# Minibinder variants against secondary thiamine-phosphate synthase enzyme

The starting design is a 72-residue minibinder that lays its first strand alongside a strand of the target, secondary thiamine-phosphate synthase enzyme.

Target sequence: MKSHTKYLWFELPRRRGLVRITDEVEAFVRESGLAEGMVLVSAMHITAAVFVNDDEPGLHADIEEWVQRLAPGPSADDRTPGPDYRHHRSGEDNGDAHLKNLLVGHQVILPVTKGKLDLGPWQQVFYYEFDGRRRKRVVLKAIGE

Starting binder: GDTYILVVNPDDPIATEADADRIIAIVDNADEDDTFNFYDLGGRLIGTLTKPEARAYLEALREQARRRAAQQ

Predicted structure:
């Protein structure tokens, strides 16, 4: 049983954004030398998420509209304020980001098969930022043979 | 080494200059064996760079942004 660990660091220039990180996860799996196993892709912050979905720009716009409807927050350019969540009594302005983290989830586990990241045809791995302009990290942890 | 995922907007000179200044500080504080993956706003990978390459790229991007802003 082997294990391998790598960190990805993010700092997006806007409050919210999606980054396709499939390539980074694939490179990590190759670097690990694993033939069979699993890779955890986990955001180490409670205001960002990791998910698997299709890499289609219209769908990404739909996702942004959907999370904004469910947990409204400031506009992406910060010109339109969001609701005053109770969390903001702590001096923060990111209550929606915490809720979006809970909706989407902070991590995925993906298979490693025959030395490769084993994704279905339309599956891509994304980092989803909800409270940007801050440095954040994701841990990649692989275990296997 | 660690990998930094950095998003830039090369089409907006003012935003590009400000982001380049901030990201240069991030690069300067990173370890020598860290790598830097630069993405555009559309999520397309621009390049994977070493620390000195990332520093040089950001300086060039900042200078290009200053030139474009001066021409407007």
């Amino acid at each position: 049983m082997k294990s391998h660990t790598k960190y990805l660091w993010f700092e997006l220039p806007r409050r919210r954004g999606l980054v396709r990180i499939t390539d980074e996860v694939e490179a990590f799996v190759r670097e690990s030398g694993l033939a069979e196993g699993m890779v955890l892709v986990s955001a180490m912050h409670i205001t960002a998420a990791v998910f698997v979905n299709d890499d289609e720009p219209g769908l990404h716009a739909d996702i942004e509209e959907w999370v904004q409807r469910l947990a409204p927050g400031p506009s992406a350019d910060d010109r339109t304020p969001g609701p005053d969540y109770r969390h903001h009594r702590s001096g923060e302005d990111n209550g929606d980001a915490h809720l979006k983290n809970l909706l989407v989830g902070h991590q995925v586990i993906l298979p490693v098969t025959k030395g490769k990241l084993d994704l279905g045809p339309w599956q891509q791995v994304f980092y989803y930022e909800f409270d940007g302009r801050r440095r954040k990290r994701v841990v990649l942890k692989a275990i296997g043979e | 080494g660690d990998t930094y995922i950095l998003v830039v907007n090369p089409d907006d000179p003012i935003a590009t200059e400000a982001d380049a200044d901030r990201i240069i500080a991030i690069v300067d504080n990173a370890d020598e064996d860290d790598t830097f993956n630069f993405y555009d706003l559309g999520g397309r990978l621009i390049g994977t760079l070493t620390k000195p390459e990332a520093r040089a790229y950001l300086e060039a991007l900042r200078e290009q942004a200053r030139r474009r802003a001066a021409q407007q």

Binder T3 and I5 pair with the target backbone at Y7 and W9, while binder D2, Y4 and V7 rest against target side chains along the same stretch. From the binder's first helix, R22 forms a salt bridge with target E11. From its second strand, N37 and Y39 hydrogen-bond to target E24.

All structures here are models, so every effect on binding is a prediction rather than a measurement. Each step alters the parent, meaning the best design so far, and is compared with it.

## 1. G1E

G1E is predicted to improve binding. Both glycine and glutamate at the binder's N-terminus only graze target K6, so the contacts do not explain the gain. The variant becomes the parent.

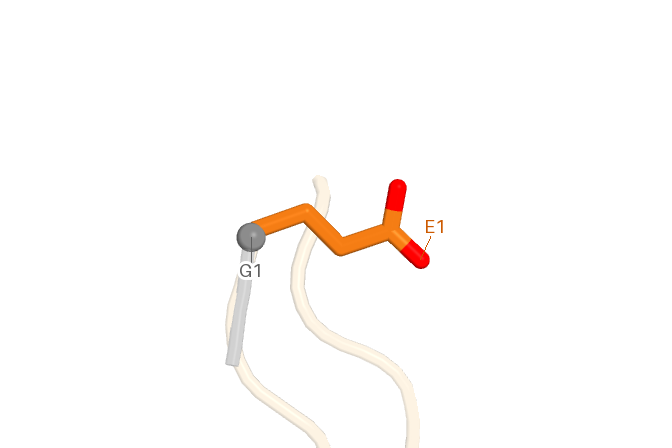
G1E is shown with the old residue in gray and the new in orange; target residues, blue in other close-ups, are too distant to appear. Only one of the repeated predictions is pictured each time, with dashes for its possible hydrogen bonds; the text goes by what most predictions agree on, which may be fewer bonds.

## 2. D2K + I23V

Predicted affinity decreases with D2K + I23V. Lysine still lies against target W9 but loses aspartate's hydrogen bond to it, and the shorter valine gives up contact with target E11. Binder T3 also loses its backbone bond to target Y7, and binder I26 its contact with target R135. Either substitution could be responsible, and neither is kept.

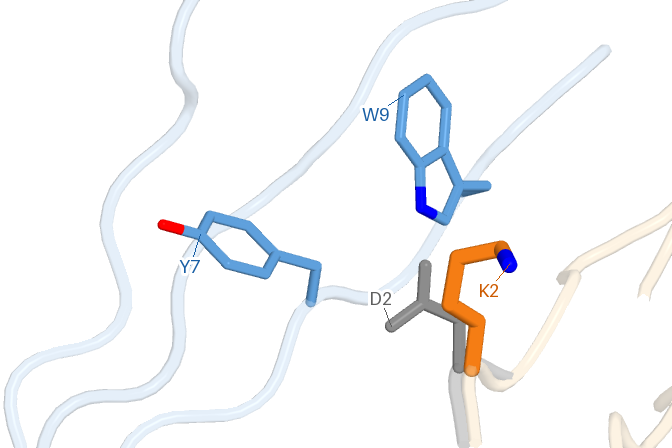
D2K appears beside target Y7 and W9.

## 3. T3N

With T3N, computed binding goes down sharply. Threonine hydrogen-bonds to target K6, touches target L8 and pairs with the backbone of target Y7 and W9. The asparagine variant cannot be placed reliably. Threonine's branched, strand-favoring shape probably matters as well as its polarity, and it stays.

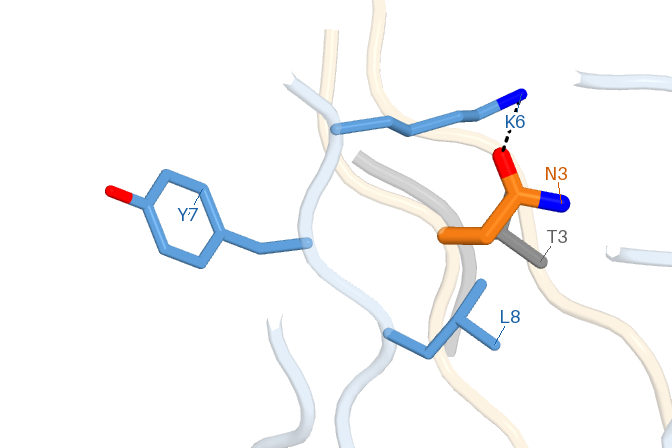
T3N is shown with target K6, Y7 and L8.

## 4. Y4F + R22Y

Y4F + R22Y is predicted to impair binding severely. In the parent, Y4 rests on target W9, while R22 pairs with target E11 and hydrogen-bonds to the backbone of target R133. The variant has no dependable bound model and is dropped. Losing the positive charge may contribute, though this step cannot separate the substitutions.

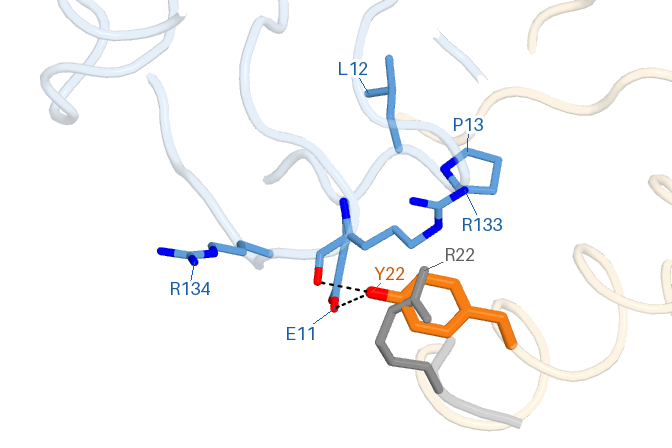
R22Y is drawn among target E11, P13 and R133.

## 5. Y4F

Y4F alone decreases predicted affinity. Phenylalanine keeps the contact with target W9, but binder V7 loses its backbone bond to target E11. The tyrosine hydroxyl may support the strand pairing indirectly, and Y4 is retained. The loss is milder than in step 4, suggesting that R22Y adds a cost there.

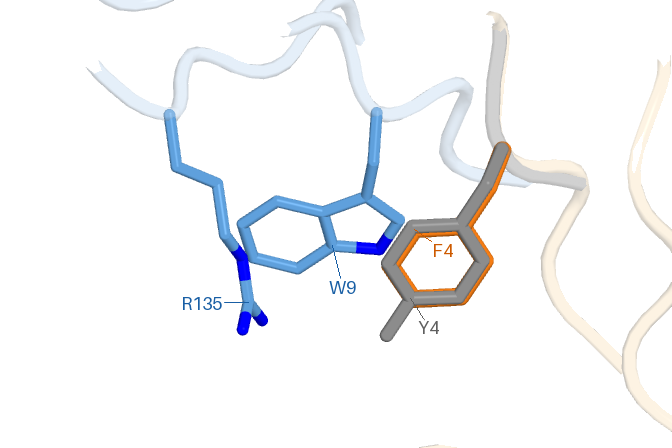
Y4F appears with target W9 and R135.

## 6. I23Y + Y39K

Computed binding goes up greatly with I23Y + Y39K. Like isoleucine, binder Y23 leans on target E11, but it also hydrogen-bonds to that residue's backbone. Binder K39 replaces a hydrogen bond to target E24 with a salt bridge, and bonds to the backbone of target R20.

Both changes plausibly help, one by reaching a backbone group and the other by complementing an acidic side chain. Their shares are unknown, and both pass into the new parent.

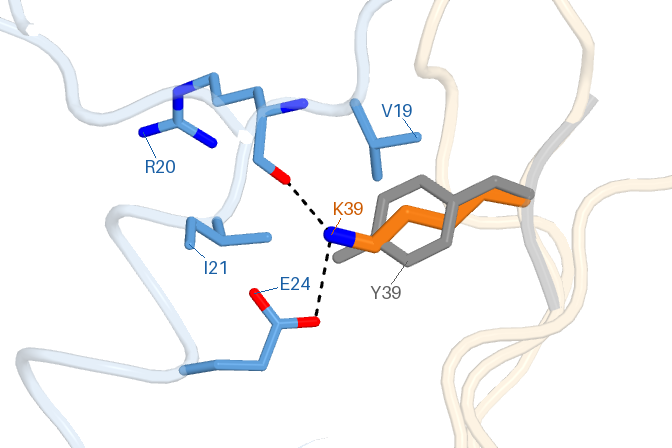
Y39K is shown alongside target V19, R20, I21 and E24.

## 7. T3F

Predicted affinity decreases steeply with T3F. No convincing bound arrangement emerges, and T3 remains. Phenylalanine has no hydroxyl to offer target K6 and may be too bulky beside target L8. Together with T3N, this points to a need for threonine's particular size and chemistry.

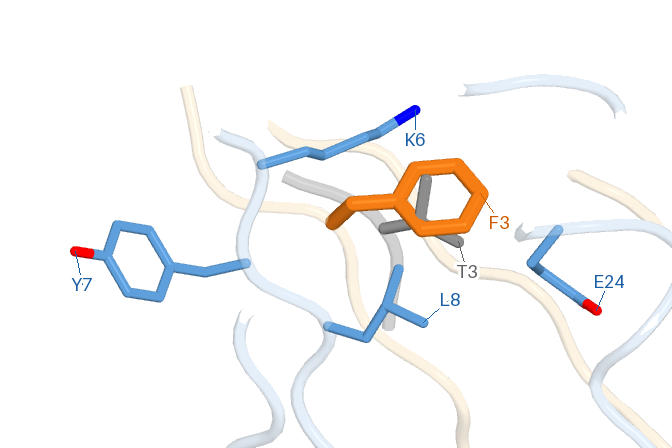
T3F is drawn with target K6, Y7, L8 and E24.

## 8. L6G + L41Q

L6G + L41Q is predicted to impair binding. Glycine loses a marginal contact with target E11, and glutamine loses leucine's packing against target P13 and R14. Binder I5 and V7 both give up backbone bonds to target E11, and I5 separates from target L8.

New contacts form from binder Y4, V7 and N37 to target R135, V19 and E24, respectively, but apparently do not compensate. A more flexible strand, lost loop packing or both could explain the result. The parent is unchanged.

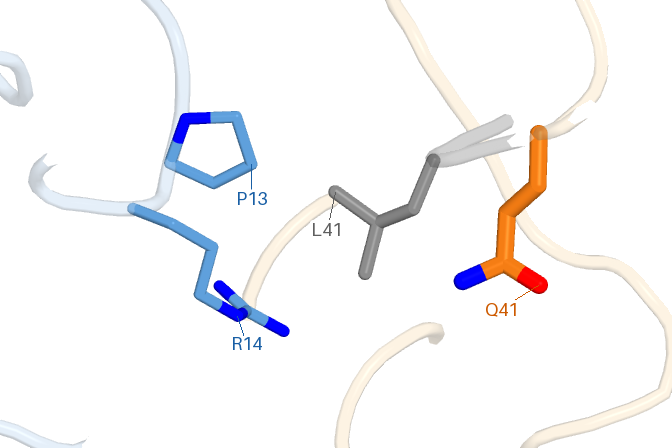
L41Q appears next to target P13 and R14.

## 9. I14M + R22W

Computed binding goes far down with I14M + R22W. The parent's I14 has no persistent target contact, whereas its R22 forms the salt bridge with target E11. Exchanging that charge for a bulky ring seems the likelier cause, but the variant's placement is uncertain and neither substitution is tested alone. Both are discarded.

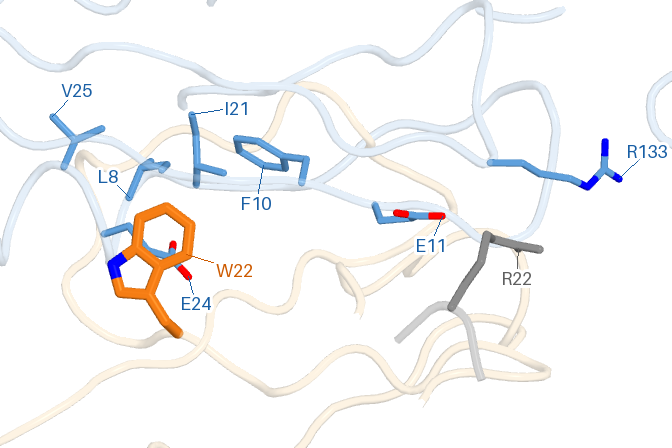
R22W is shown with the variant laid onto the parent's pose, amid target residues including F10, E11 and R133.

## 10. T3Q + I5R

T3Q + I5R greatly decreases predicted affinity. Both original residues pair with the target strand, and binder I5 also nestles against target L8, F10 and E24. The variant yields no trustworthy pose and is set aside. Arginine may fit poorly on this largely nonpolar patch, while glutamine lacks threonine's compact branching.

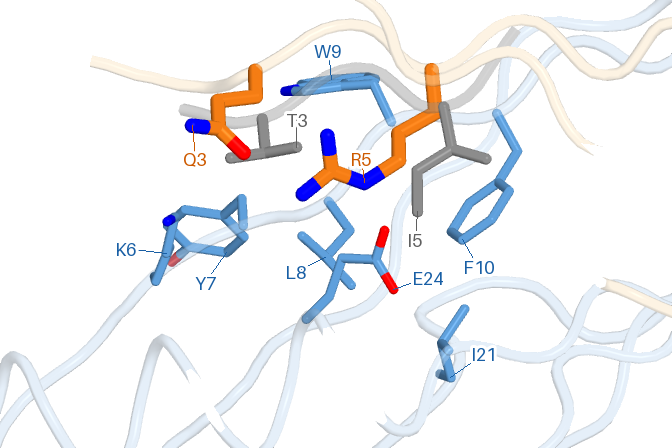
T3Q and I5R are drawn with target residues including K6, L8, F10 and E24.

## 11. Y23L

Y23L is predicted to impair binding strongly. Leucine still touches target E11, but its side chain cannot hydrogen-bond to the backbone there. Binder I5 and V7 lose their backbone bonds to that residue too. This suggests that tyrosine helps secure the neighboring strand pairing, and Y23 stays.

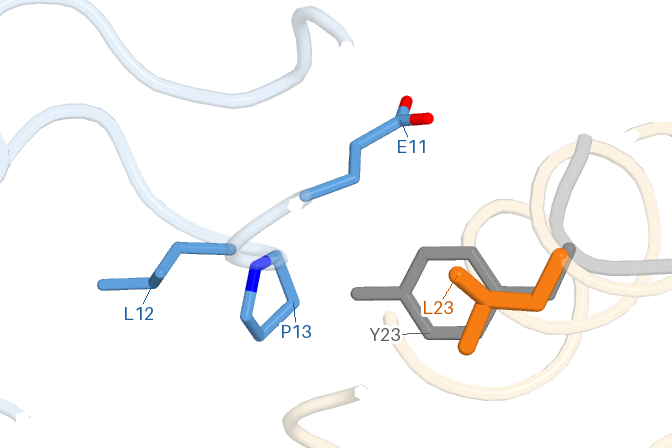
Y23L appears beside target E11, L12 and P13.

## 12. I5A

With I5A, computed binding goes down markedly. Alanine is probably too small to cover target L8, F10 and E24 as isoleucine does, and the complex can no longer be modeled with confidence. Its lower strand preference may also weaken the backbone pairing. The parent keeps I5.

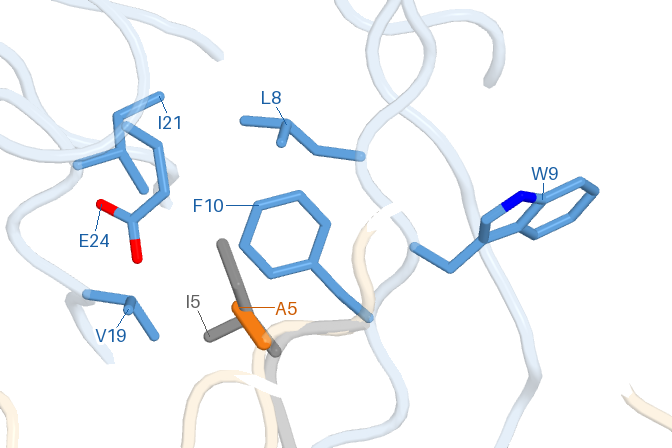
I5A is shown among target L8, W9, F10 and E24.

## 13. R22E + T35K

Predicted affinity decreases with R22E + T35K. Binder E22 still touches target E11, but two negative charges now sit where the parent has a salt bridge. Binder position 35 makes no lasting contact with either side chain. Repulsion is therefore the more plausible explanation, though it is not isolated. Neither substitution is carried forward.

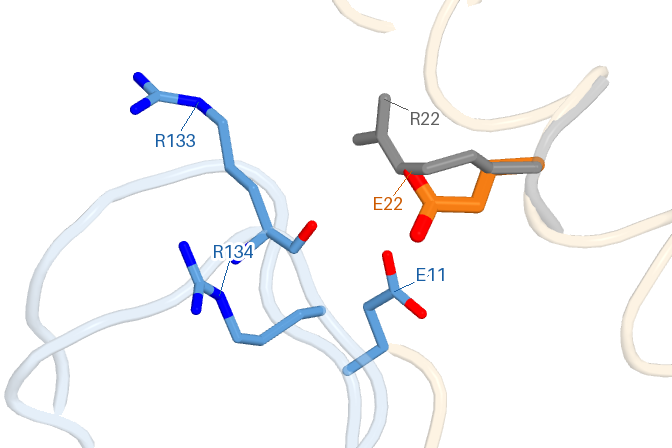
R22E is drawn near target E11, R133 and R134.

## 14. A15W + N29E

A15W + N29E is predicted to improve binding. Neither original residue engages the target consistently. Now tryptophan lies against target P13, glutamate forms a salt bridge with target R135, and binder R22 gains contact with target R133. Aromatic rings often pack well on proline, so either that contact or the charge pair could contribute. Both substitutions join the parent.

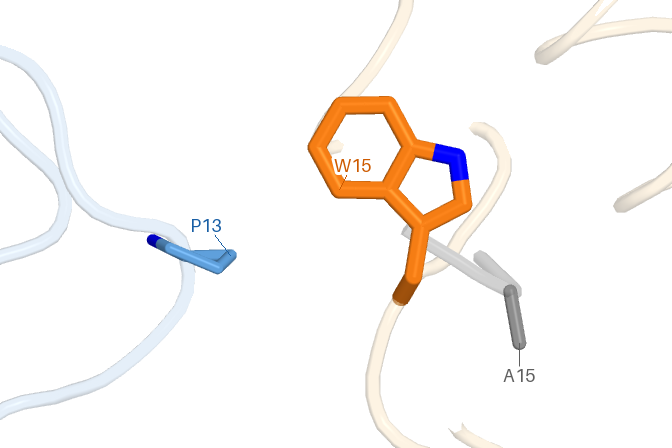
A15W appears with target P13, with the old binder laid onto the new pose.

## 15. D19Y + R22V

Computed binding goes down with D19Y + R22V. Where aspartate only brushes target P13 and R133, tyrosine hydrogen-bonds to both and rests on the proline. Valine, however, loses arginine's salt bridge to target E11 and its contacts with target R133.

Binder I5 and V7 also lose their backbone bonds to target E11, and V7 leaves target P13. These losses seem to outweigh whatever tyrosine adds, and the parent stands.

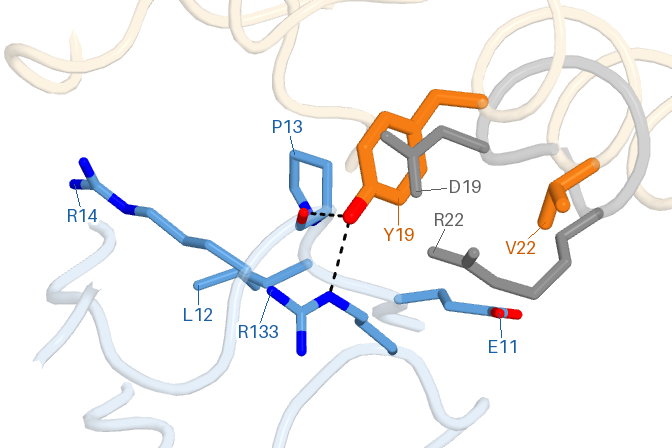
D19Y and R22V are shown with target E11, P13, R14 and R133.

## 16. N9A

Predicted affinity increases with N9A. Neither residue in this binder loop holds a steady contact with the target, so the interface offers no direct explanation. The substitution is kept.

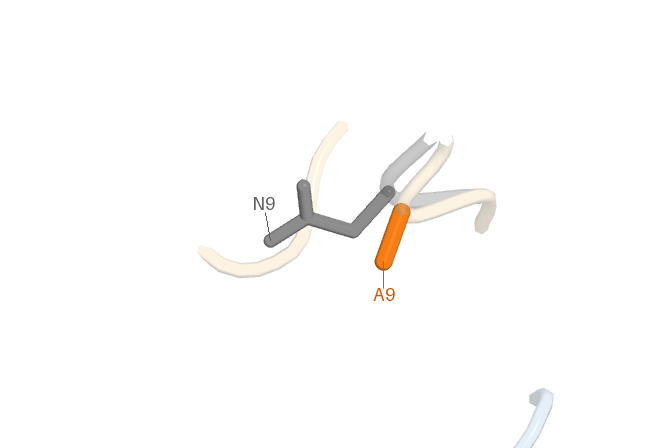
N9A is shown with no target residue near enough to draw.

## The final design and what the target favors

The best design is the step 16 variant, G1E + N9A + A15W + I23Y + N29E + Y39K. Its predicted binding is far better than the start's, and its interface is modeled with confidence.

Final binder: EDTYILVVAPDDPIWTEADADRYIAIVDEADEDDTFNFKDLGGRLIGTLTKPEARAYLEALREQARRRAAQQ

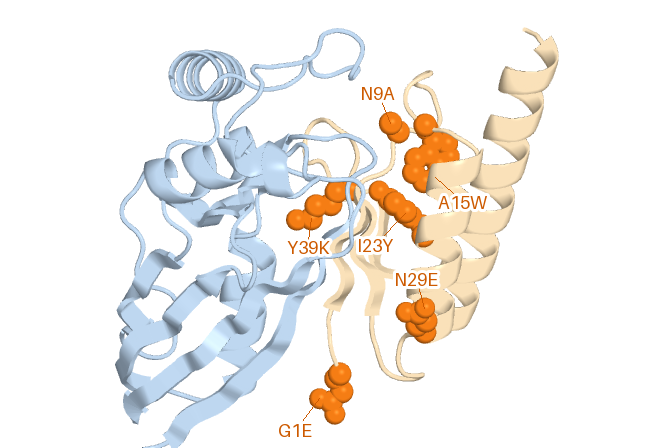
The final complex has the target in pale blue, the binder in pale orange and the side chains that differ from the start as orange spheres.

The predictions favor a binder strand paired with target Y7, W9 and E11. Along that strand, they prefer threonine at position 3 beside target K6, tyrosine at 4 against target W9, and a substantial hydrophobic side chain, here isoleucine, at 5 over target L8 and F10. Binder V7 continues the pairing.

On the binder helix, they favor tyrosine at 23 to hydrogen-bond with the backbone of target E11. Arginine at 22 appears to suit that glutamate's charge, although it is only ever replaced alongside another substitution. Paired substitutions also support lysine at 39 near target E24, glutamate at 29 near target R135 and tryptophan at 15 on target P13.

The models argue against replacing binder T3, shrinking I5, or swapping Y4 or Y23 for residues without a hydroxyl. Less directly, they disfavor charge at binder position 5, glycine within the pairing strand and loss of the positive charge at 22. New contacts elsewhere do not appear to make up for disturbed backbone pairing at target E11.